Nanobody design against a Chloroflexota hydrogenase maturation protease

This site on a hydrogenase maturation protease from Chloroflexota posed a mixed chemical problem. Leucines and phenylalanines lay among glutamates and arginines on a largely helical surface, so a binder had to cover nonpolar side chains while accommodating the charges beside them. All structures and outcomes here were model predictions, and none was checked by experiment.

Target sequence: MVRMKILNISYREQLNQALTNHLANNSDLPRLAVIGIGNEFNGDDAAGVLAVRHLQRLLPFHSLLLLIEAGVAPENFTGQLRKFHPDWVWLLDAAEMGEKPGCVQLLDWQKSQGVSAITHGLPPTLFARFVMEEFGARIFLFGIQPELVEAYVEPTVCIQKAVSGLTESLSTWILDNYQKRI

Starting nanobody sequence: QVQLQESGGGLVQAGGSLRLSCAASGNISNIIVMGWYRQAPGKERELVASIVARFPPRYADSVKGRFTISRDNAKNTVYLQMNSLKPEDTAVYYCAAGTEESRGLSGKNEEDYAYWGQGTQVTVSS

Structure prediction before any mutation:
């Protein structure tokens, strides 16, 4: 069994490096779309949708930010993406990574084989490839390791805590970099 | 190998309708993108409509609102419903298909499509 390679540095460090690289070649911050994928009625498969929903509560409006609760059908939101014209797309989705439940990682989605993203019809990696090719955007796939995925159960406490921790981290990162006072 | 067979072309008066069909056979499980192209005499081949996986269809500006691409997965067939036809729609229409292994997945470029049908003539008389 081949696992997706786990990058050895934290996702926040990876985001900082990506921003530095972007600003080395651009005068403006990246136009950022954040997309939550998952079925909110299937236990921990709700993780991505809940995360974006949390971010919507934590973040003020910003013209360079677009937050999308895509649910099970992210392919239906390409019109919003086309109008927004993103430089960066963050995909938030539950993924079987062979880690402890609640673990969050940026996935090397282009080179990986054998990592089972939780299926919602369209595979997240196919969606990511399409968006990258259509918009020229850089794609960041955040995998959230689920504990329980079953129809019509609530998300586990473990995943609710992971979503809260992730969204605090991401909202702080966005506020630190996208607010004019910094 | 994938084989594509178009049908449904013919002669029609302006304002009329035609429905093109493209049946796919062979090793079809890897097909991700399907599209219709057309080529009028003396012109370059142009995209008319495409479907990539479950994404919303793409249409050329010249056919939006008049043409509809659709897919019947049970028959492995893609259709192009052409309404309100105009003389400038006269062309040979080609069905095309691509896989995940194609150079691109956007459905916009000919490089996205590895397999092509023989074409079917559509002639719209004024």
């Amino acid at each position: 069994m081949v696992r997706m390679k786990i990058l050895n540095i934290s996702y926040r460090e990876q985001l900082n490096q990506a921003l530095t690289n972007h600003l080395a070649n651009n005068s403006d911050l990246p136009r950022l779309a954040v997309i939550g994928i998952g079925n909110e009625f299937n236990g921990d498969d709700a993780a991505g949708v809940l995360a974006v929903r949390h971010l919507q509560r934590l973040l003020p409006f910003h013209s360079l930010l677009l937050l999308i609760e895509a649910g099970v059908a992210p392919e239906n939101f390409t019109g919003q993406l086309r109008k927004f014209h993103p430089d960066w797309v963050w995909l938030l989705d539950a993924a079987e990574m062979g880690e402890k439940p609640g673990c969050v990682q940026l996935l090397d989605w282009q080179k990986s084989q054998g990592v089972s993203a939780i299926t919602h019809g369209l595979p997240p990696t196919l969606f990511a490839r399409f968006v990258m090719e259509e918009f020229g955007a850089r794609i960041f796939l955040f995998g959230i390791q689920p504990e329980l995925v079953e129809a019509y159960v609530e998300p586990t406490v473990c995943i609710q805590k992971a979503v809260s921790g992730l969204t605090e981290s991401l909202s702080t990162w966005i506020l630190d970099n996208y607010q004019k006072r910094i | 190998q994938v084989q594509l067979q178009e049908s449904g072309g013919g002669l029609v008066q302006a304002g009329g309708s035609l429905r093109l069909s493209c049946a796919a056979s062979g090793n079809i499980s890897n097909i991700i993108v399907m599209g219709w192209y057309r080529q009028a005499p003396g012109k370059e081949r142009e995209l008319v409509a495409s479907i990539v996986a479950r994404f919303p269809p793409r249409y050329a500006d010249s056919v939006k609102g008049r043409f509809t691409i659709s897919r019947d997965n049970a028959k492995n067939t893609v259709y192009l419903q052409m309404n309100s036809l105009k003389p400038e729609d006269t062309a040979v229409y080609y069905c095309a298909a691509g896989t995940e292994e194609s150079r691109g997945l956007s459905g916009k470029n000919e490089e996205d499509y590895a397999y092509w049908g023989q074409g079917t003539q559509v002639t719209v008389s004024s």

Residues were numbered sequentially along each chain, without an antibody numbering scheme. At the start, the binder's CDR2 placed V52 and F55 against target F130, while binder R54 and R58 formed salt bridges with target E75 and E134, respectively. CDR3 made backbone hydrogen bonds to target R129 and E133, and binder I32 in CDR1 rested on target L126.

Variant 1. Benchmarked against the starting design, R103->K ranked higher for predicted binding. This CDR3 residue only grazed target R129 and E133, whether arginine or lysine, and elsewhere binder I32 lost its packing on target L126. Lysine kept the positive charge with a smaller end group, but the contacts did not explain the gain. The change was carried forward.

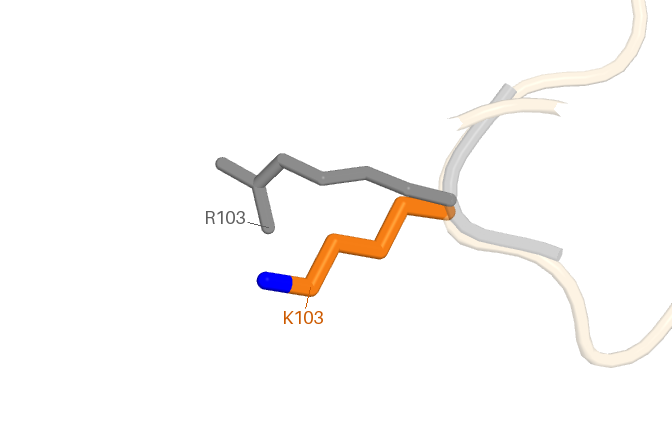
R103->K, with the old side chain in gray and the new in orange; target residues, blue in the close-ups, were too distant to be drawn here. In every panel, a dashed line is a polar contact in that particular model; the text goes by what most predictions agree on, which may be fewer bonds.

Variant 2. F55->N likely disfavored complex formation, and by a wide margin. In CDR2, the phenylalanine had nestled among target E75, T78, L122, F127 and F130, a mostly nonpolar pocket. With asparagine, no reliable bound arrangement emerged. A short polar amide was presumably a poor substitute for the ring, and F55 stayed.

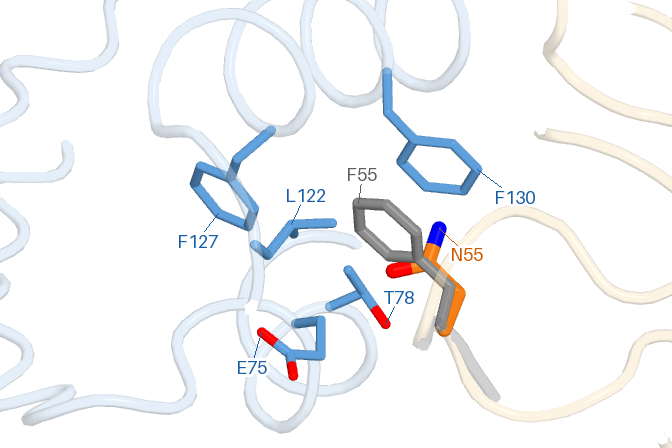
F55->N, laid onto the earlier design's pose, with target E75, T78, L122, F127 and F130.

Variant 3. What K103->Y produced was much weaker predicted binding. Lysine had only brushed target R129 and E133, yet the tyrosine variant could not be placed on the target with confidence. Such slight contacts did not account for the loss, although CDR3 may have needed a flexible, positively charged residue here. K103 was kept.

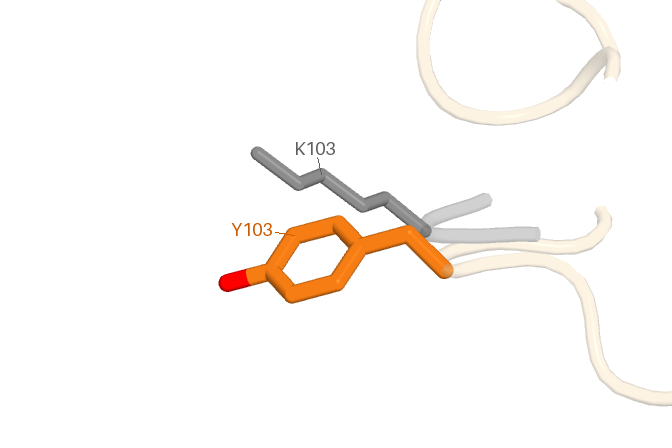
K103->Y, with no target residue near enough to be drawn.

Variant 4. With G104->L, modelled binding deteriorated sharply versus the best design so far. The glycine had sat in CDR3 just within reach of target R129 and E133, and leucine left the complex without a dependable pose. Glycine needs little room and permits backbone angles that other residues resist, and either property could have mattered. The change was dropped.

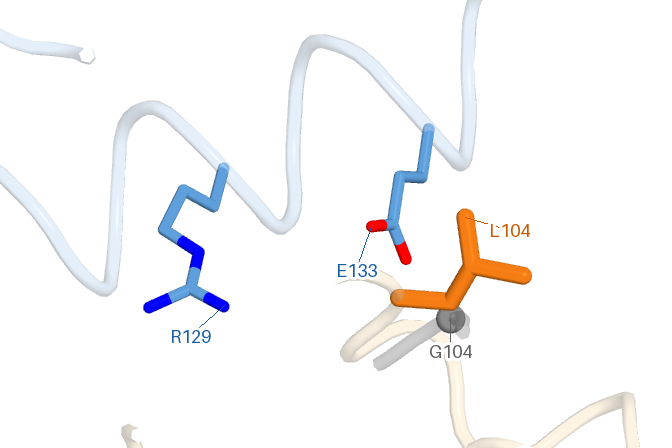
G104->L beside target R129 and E133.

Variant 5. Compared with the best design so far, S106->T ranked far higher for predicted binding. Serine at this CDR3 position had made a backbone hydrogen bond to target E133, whereas threonine packed against target F130, E133 and E134. Its extra methyl group plausibly filled space beside the aromatic ring, while its hydroxyl remained compatible with the glutamates. The design now carried R103->K/S106->T.

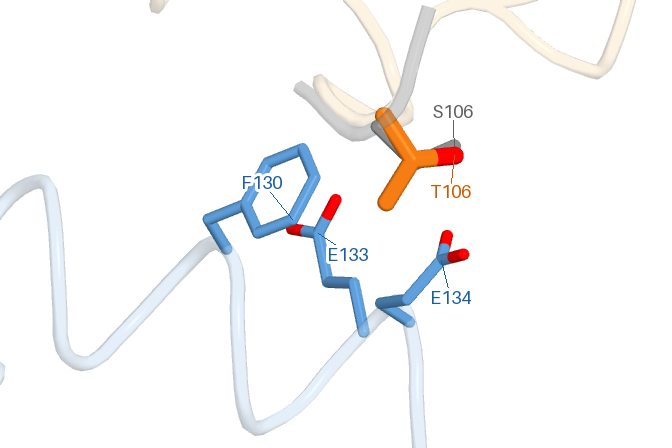
S106->T with target F130, E133 and E134.

Variant 6. R54->E likely left complex formation about unaffected. In CDR2, the arginine had lain against target E75 and formed a salt bridge with it. Glutamate lost that bridge but still touched E75 and also reached target L122. Since even a charge reversal was tolerated, the bridge seemed to contribute little on balance. With no clear gain, R54 was retained.

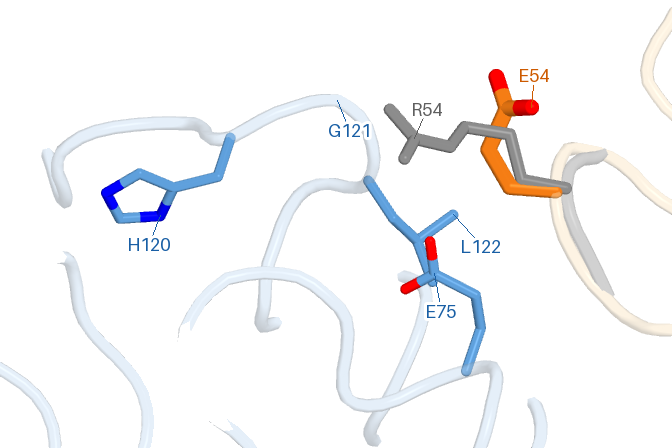
R54->E with target E75, H120, G121 and L122.

Variant 7. R54->F produced far weaker predicted binding. The ring rested on target E75, G121 and L122, touching more of the surface than arginine had, but formed no salt bridge. Loss of the bridge alone was an unlikely cause, because glutamate had lost it too. More probably, this spot suited a flexible, charged side chain better than a rigid nonpolar one. R54 again stayed.

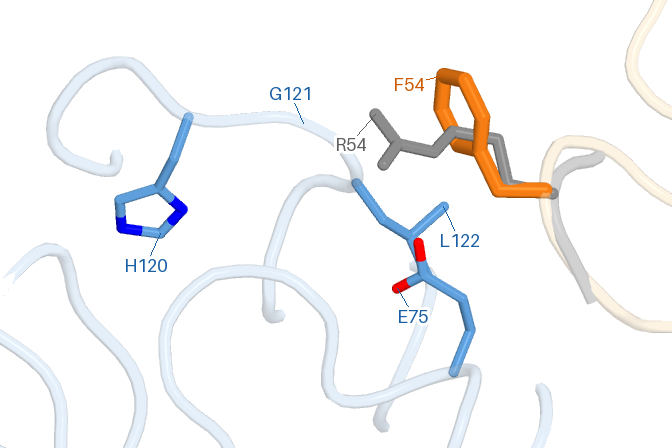
R54->F with target E75, H120, G121 and L122.

Variant 8. After L105->F, computed binding fell below that of the best design so far. Leucine in CDR3 had packed on target L126 and R129, with a backbone hydrogen bond to target E133. Phenylalanine kept all of these and added packing on target F130 and E133. The broader contact did not help, perhaps because the ring was too bulky to sit comfortably against the helix. The change was not adopted.

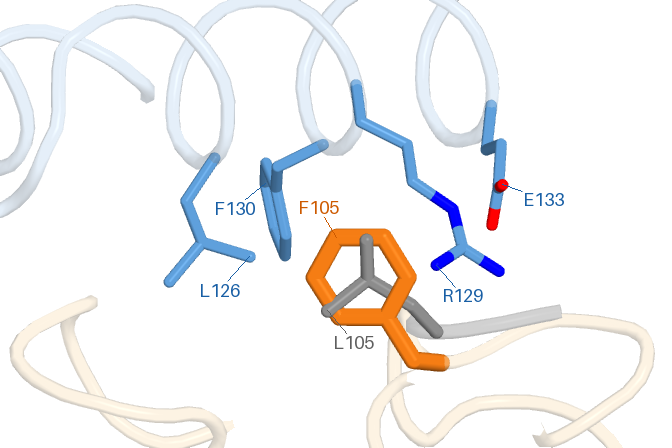
L105->F with target L126, R129, F130 and E133.

Variant 9. Set against the best design so far, T106->H ranked far lower for predicted binding. Threonine had fitted against target F130, E133 and E134, while histidine yielded no trustworthy model of the complex. The broad, rigid imidazole may have been the wrong shape for that space. T106 remained.

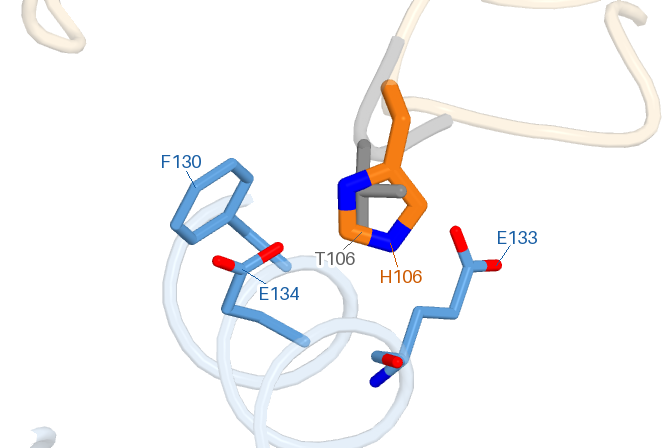
T106->H with target F130, E133 and E134.

Variant 10. L105->I likely favored complex formation. Isoleucine kept leucine's packing on target R129 and the backbone hydrogen bond to target E133, but traded contact with target L126 for F130. Binder E100 meanwhile came to rest on L126. Phenylalanine had also reached F130, so the benefit probably came from doing so with a compact side chain branched near the backbone, possibly helped by the new E100 contact. The best design so far became R103->K/L105->I/S106->T.

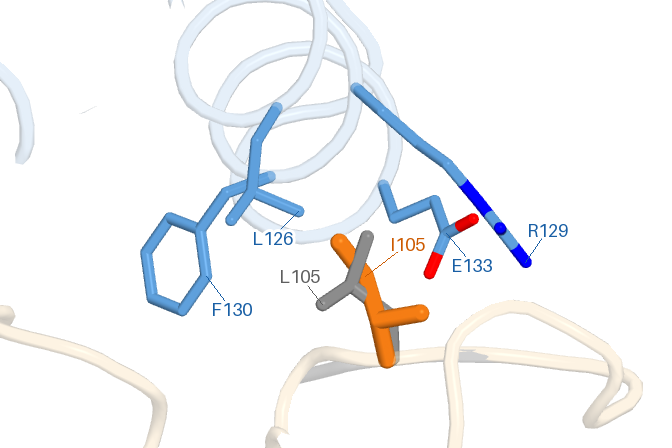
L105->I with target L126, R129, F130 and E133.

Variant 11. What F55->Y gave was a large drop in predicted binding. Tyrosine still packed on target E75, L122, F127 and F130 but lost target T78. It gained a hydrogen bond to the backbone of target F127, and binder A53 newly touched target L122. These gains evidently did not compensate, perhaps because the hydroxyl was costly to bury or shifted the ring in its pocket. Phenylalanine was kept.

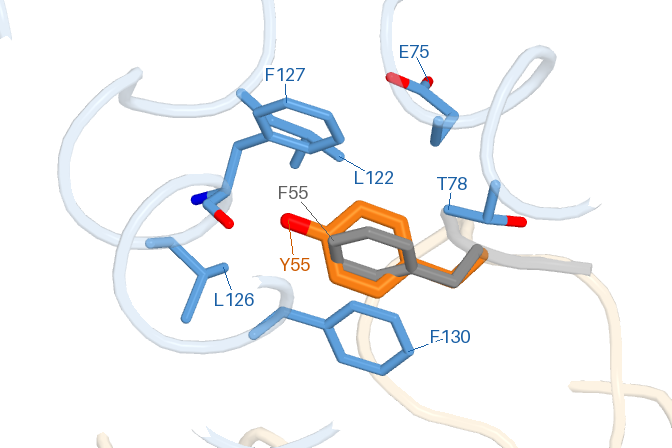
F55->Y with target E75, T78, L122, L126, F127 and F130.

Variant 12. With G104->E, modelled binding declined steeply from the best design so far. Glycine had made only marginal contact with target R129 and E133. Glutamate could in principle have paired with the former or repelled the latter, but no convincing complex was obtained. As nonpolar leucine had fared similarly, a need for glycine's small size or backbone freedom was a simpler explanation than charge. G104 stayed.

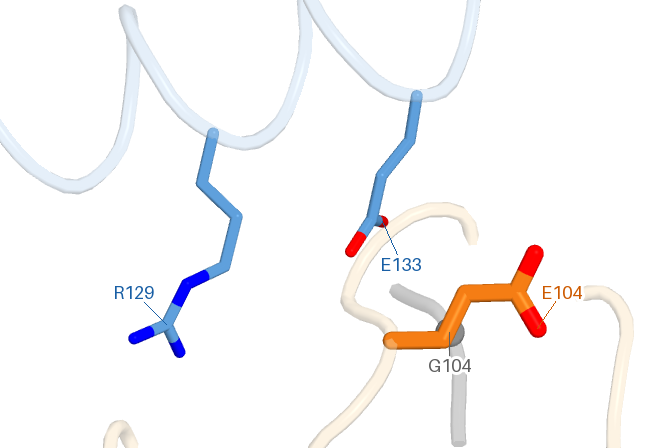
G104->E beside target R129 and E133.

Variant 13. Benchmarked against the best design so far, T106->V ranked lower for predicted binding. Valine, nearly the same shape as threonine, packed on the same target residues, F130, E133 and E134. The difference was a methyl in place of the hydroxyl, which suggested that some polarity was useful beside the two glutamates, although no specific hydrogen bond established this. Threonine was retained.

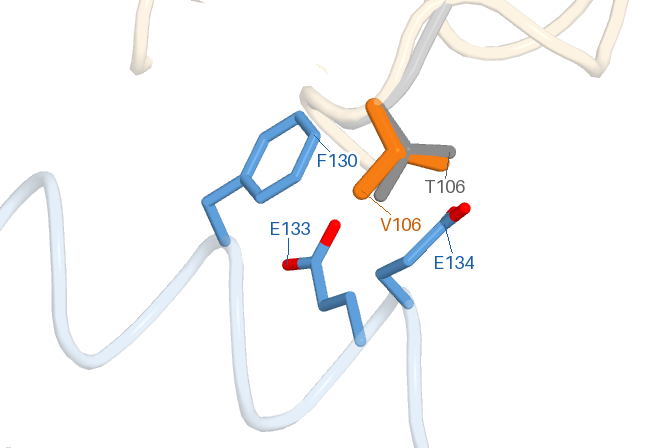
T106->V with target F130, E133 and E134.

Variant 14. F55->L likely disfavored complex formation strongly. Leucine held on to target E75, L122 and F130 but did not reach target T78 or F127, and binder E100 came away from target L126. Nonpolar character alone thus appeared insufficient, with the pocket seeming to need the length and flat face of a phenyl ring. The change was discarded.

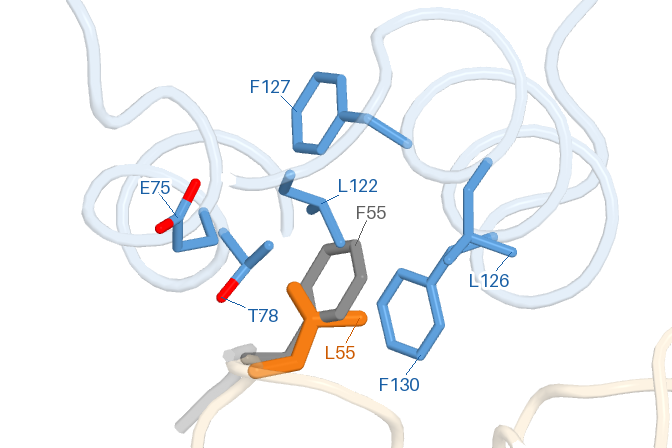
F55->L with target E75, T78, L122, L126, F127 and F130.

Variant 15. V52->Y resulted in much weaker predicted binding. Like valine, tyrosine at this CDR2 position packed on target F130, and it added a hydrogen bond to the backbone of target L126. Binder T106 also gained a backbone hydrogen bond to target E133. However, three CDR3 packing contacts disappeared: binder E100 with target L126, binder I105 with target F130, and binder T106 with target E134. Binder D112 also came near the like charge of target E133. The large ring seemed to have displaced CDR3, and V52 stayed.

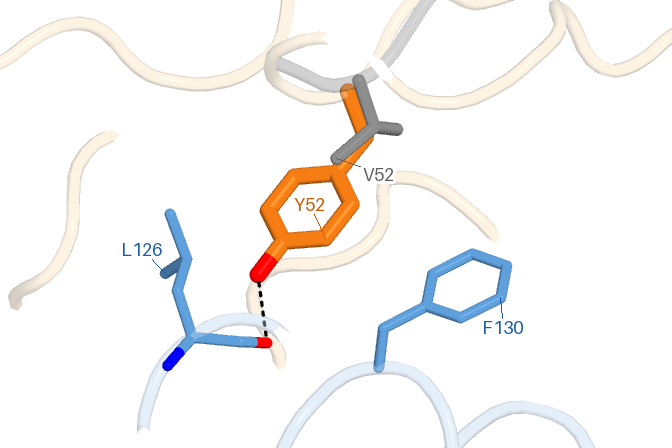
V52->Y with target L126 and F130.

Variant 16. On making T106->L, computed binding slipped relative to the best design so far. Leucine met target F130, E133 and E134 as threonine had, but binder E100 lost its hold on target L126. Like valine, leucine offered the glutamates no polar group, and its greater length may have nudged the loop. T106 was kept.

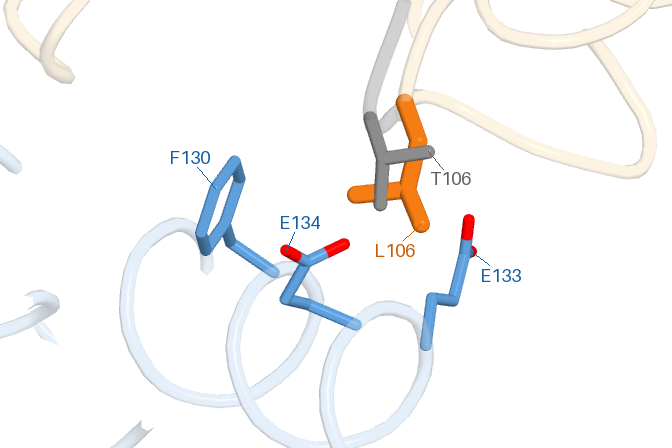
T106->L with target F130, E133 and E134.

Variant 17. Against the best design so far, F55->Q ranked far lower for predicted binding. Phenylalanine had filled the space among target E75, T78, L122, F127 and F130, whereas glutamine gave no credible bound structure. Its extra length over asparagine did not help, consistent with a pocket ill suited to polar amides. F55 remained.

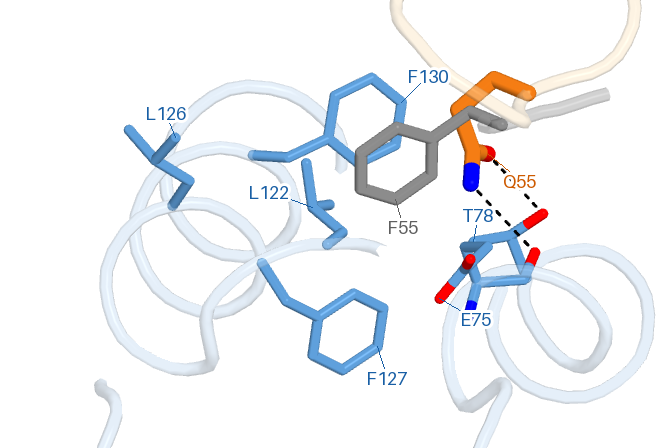
F55->Q with target E75, T78, L122, L126, F127 and F130.

The best design overall was variant 10, carrying R103->K/L105->I/S106->T. Its predicted binding was far better than that of the start, and its interface was modelled with confidence.

Final nanobody sequence: QVQLQESGGGLVQAGGSLRLSCAASGNISNIIVMGWYRQAPGKERELVASIVARFPPRYADSVKGRFTISRDNAKNTVYLQMNSLKPEDTAVYYCAAGTEESKGITGKNEEDYAYWGQGTQVTVSS

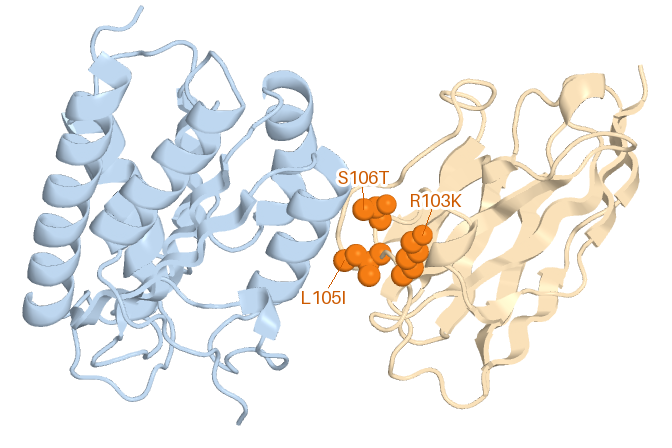
The whole final complex, with the target in pale blue, the binder in pale orange and the side chains changed from the start as orange spheres.

The predictions favored a binder that closely surrounded target F130. In CDR2, that meant phenylalanine at 55, filling the pocket that also included target E75, T78, L122 and F127, and a small nonpolar valine at 52. In CDR3, it meant a compact, branched isoleucine at 105 and threonine at 106, which apparently combined packing with enough polarity for target E133 and E134. Glycine was preferred at binder position 104 and lysine at 103, although neither made much contact. Binder position 54 accepted either arginine or glutamate.

Around this core, the final model had backbone hydrogen bonds from binder E100 and S102 to target R129 and from binder I105 to target E133. Binder R58 and K108 formed salt bridges with target E134, though R58 also lay near the like charge of target R82. Binder E100, S102, R58 and K108 were never varied, so their importance remained unknown.

The predictions argued against smaller or more polar replacements for F55, side chains at 104, purely nonpolar residues at 106, and aromatic rings at binder positions 52, 54, 103, 105 and 106. Extra contacts or hydrogen bonds did not reliably improve modelled binding, and all the gains came from conservative changes in CDR3.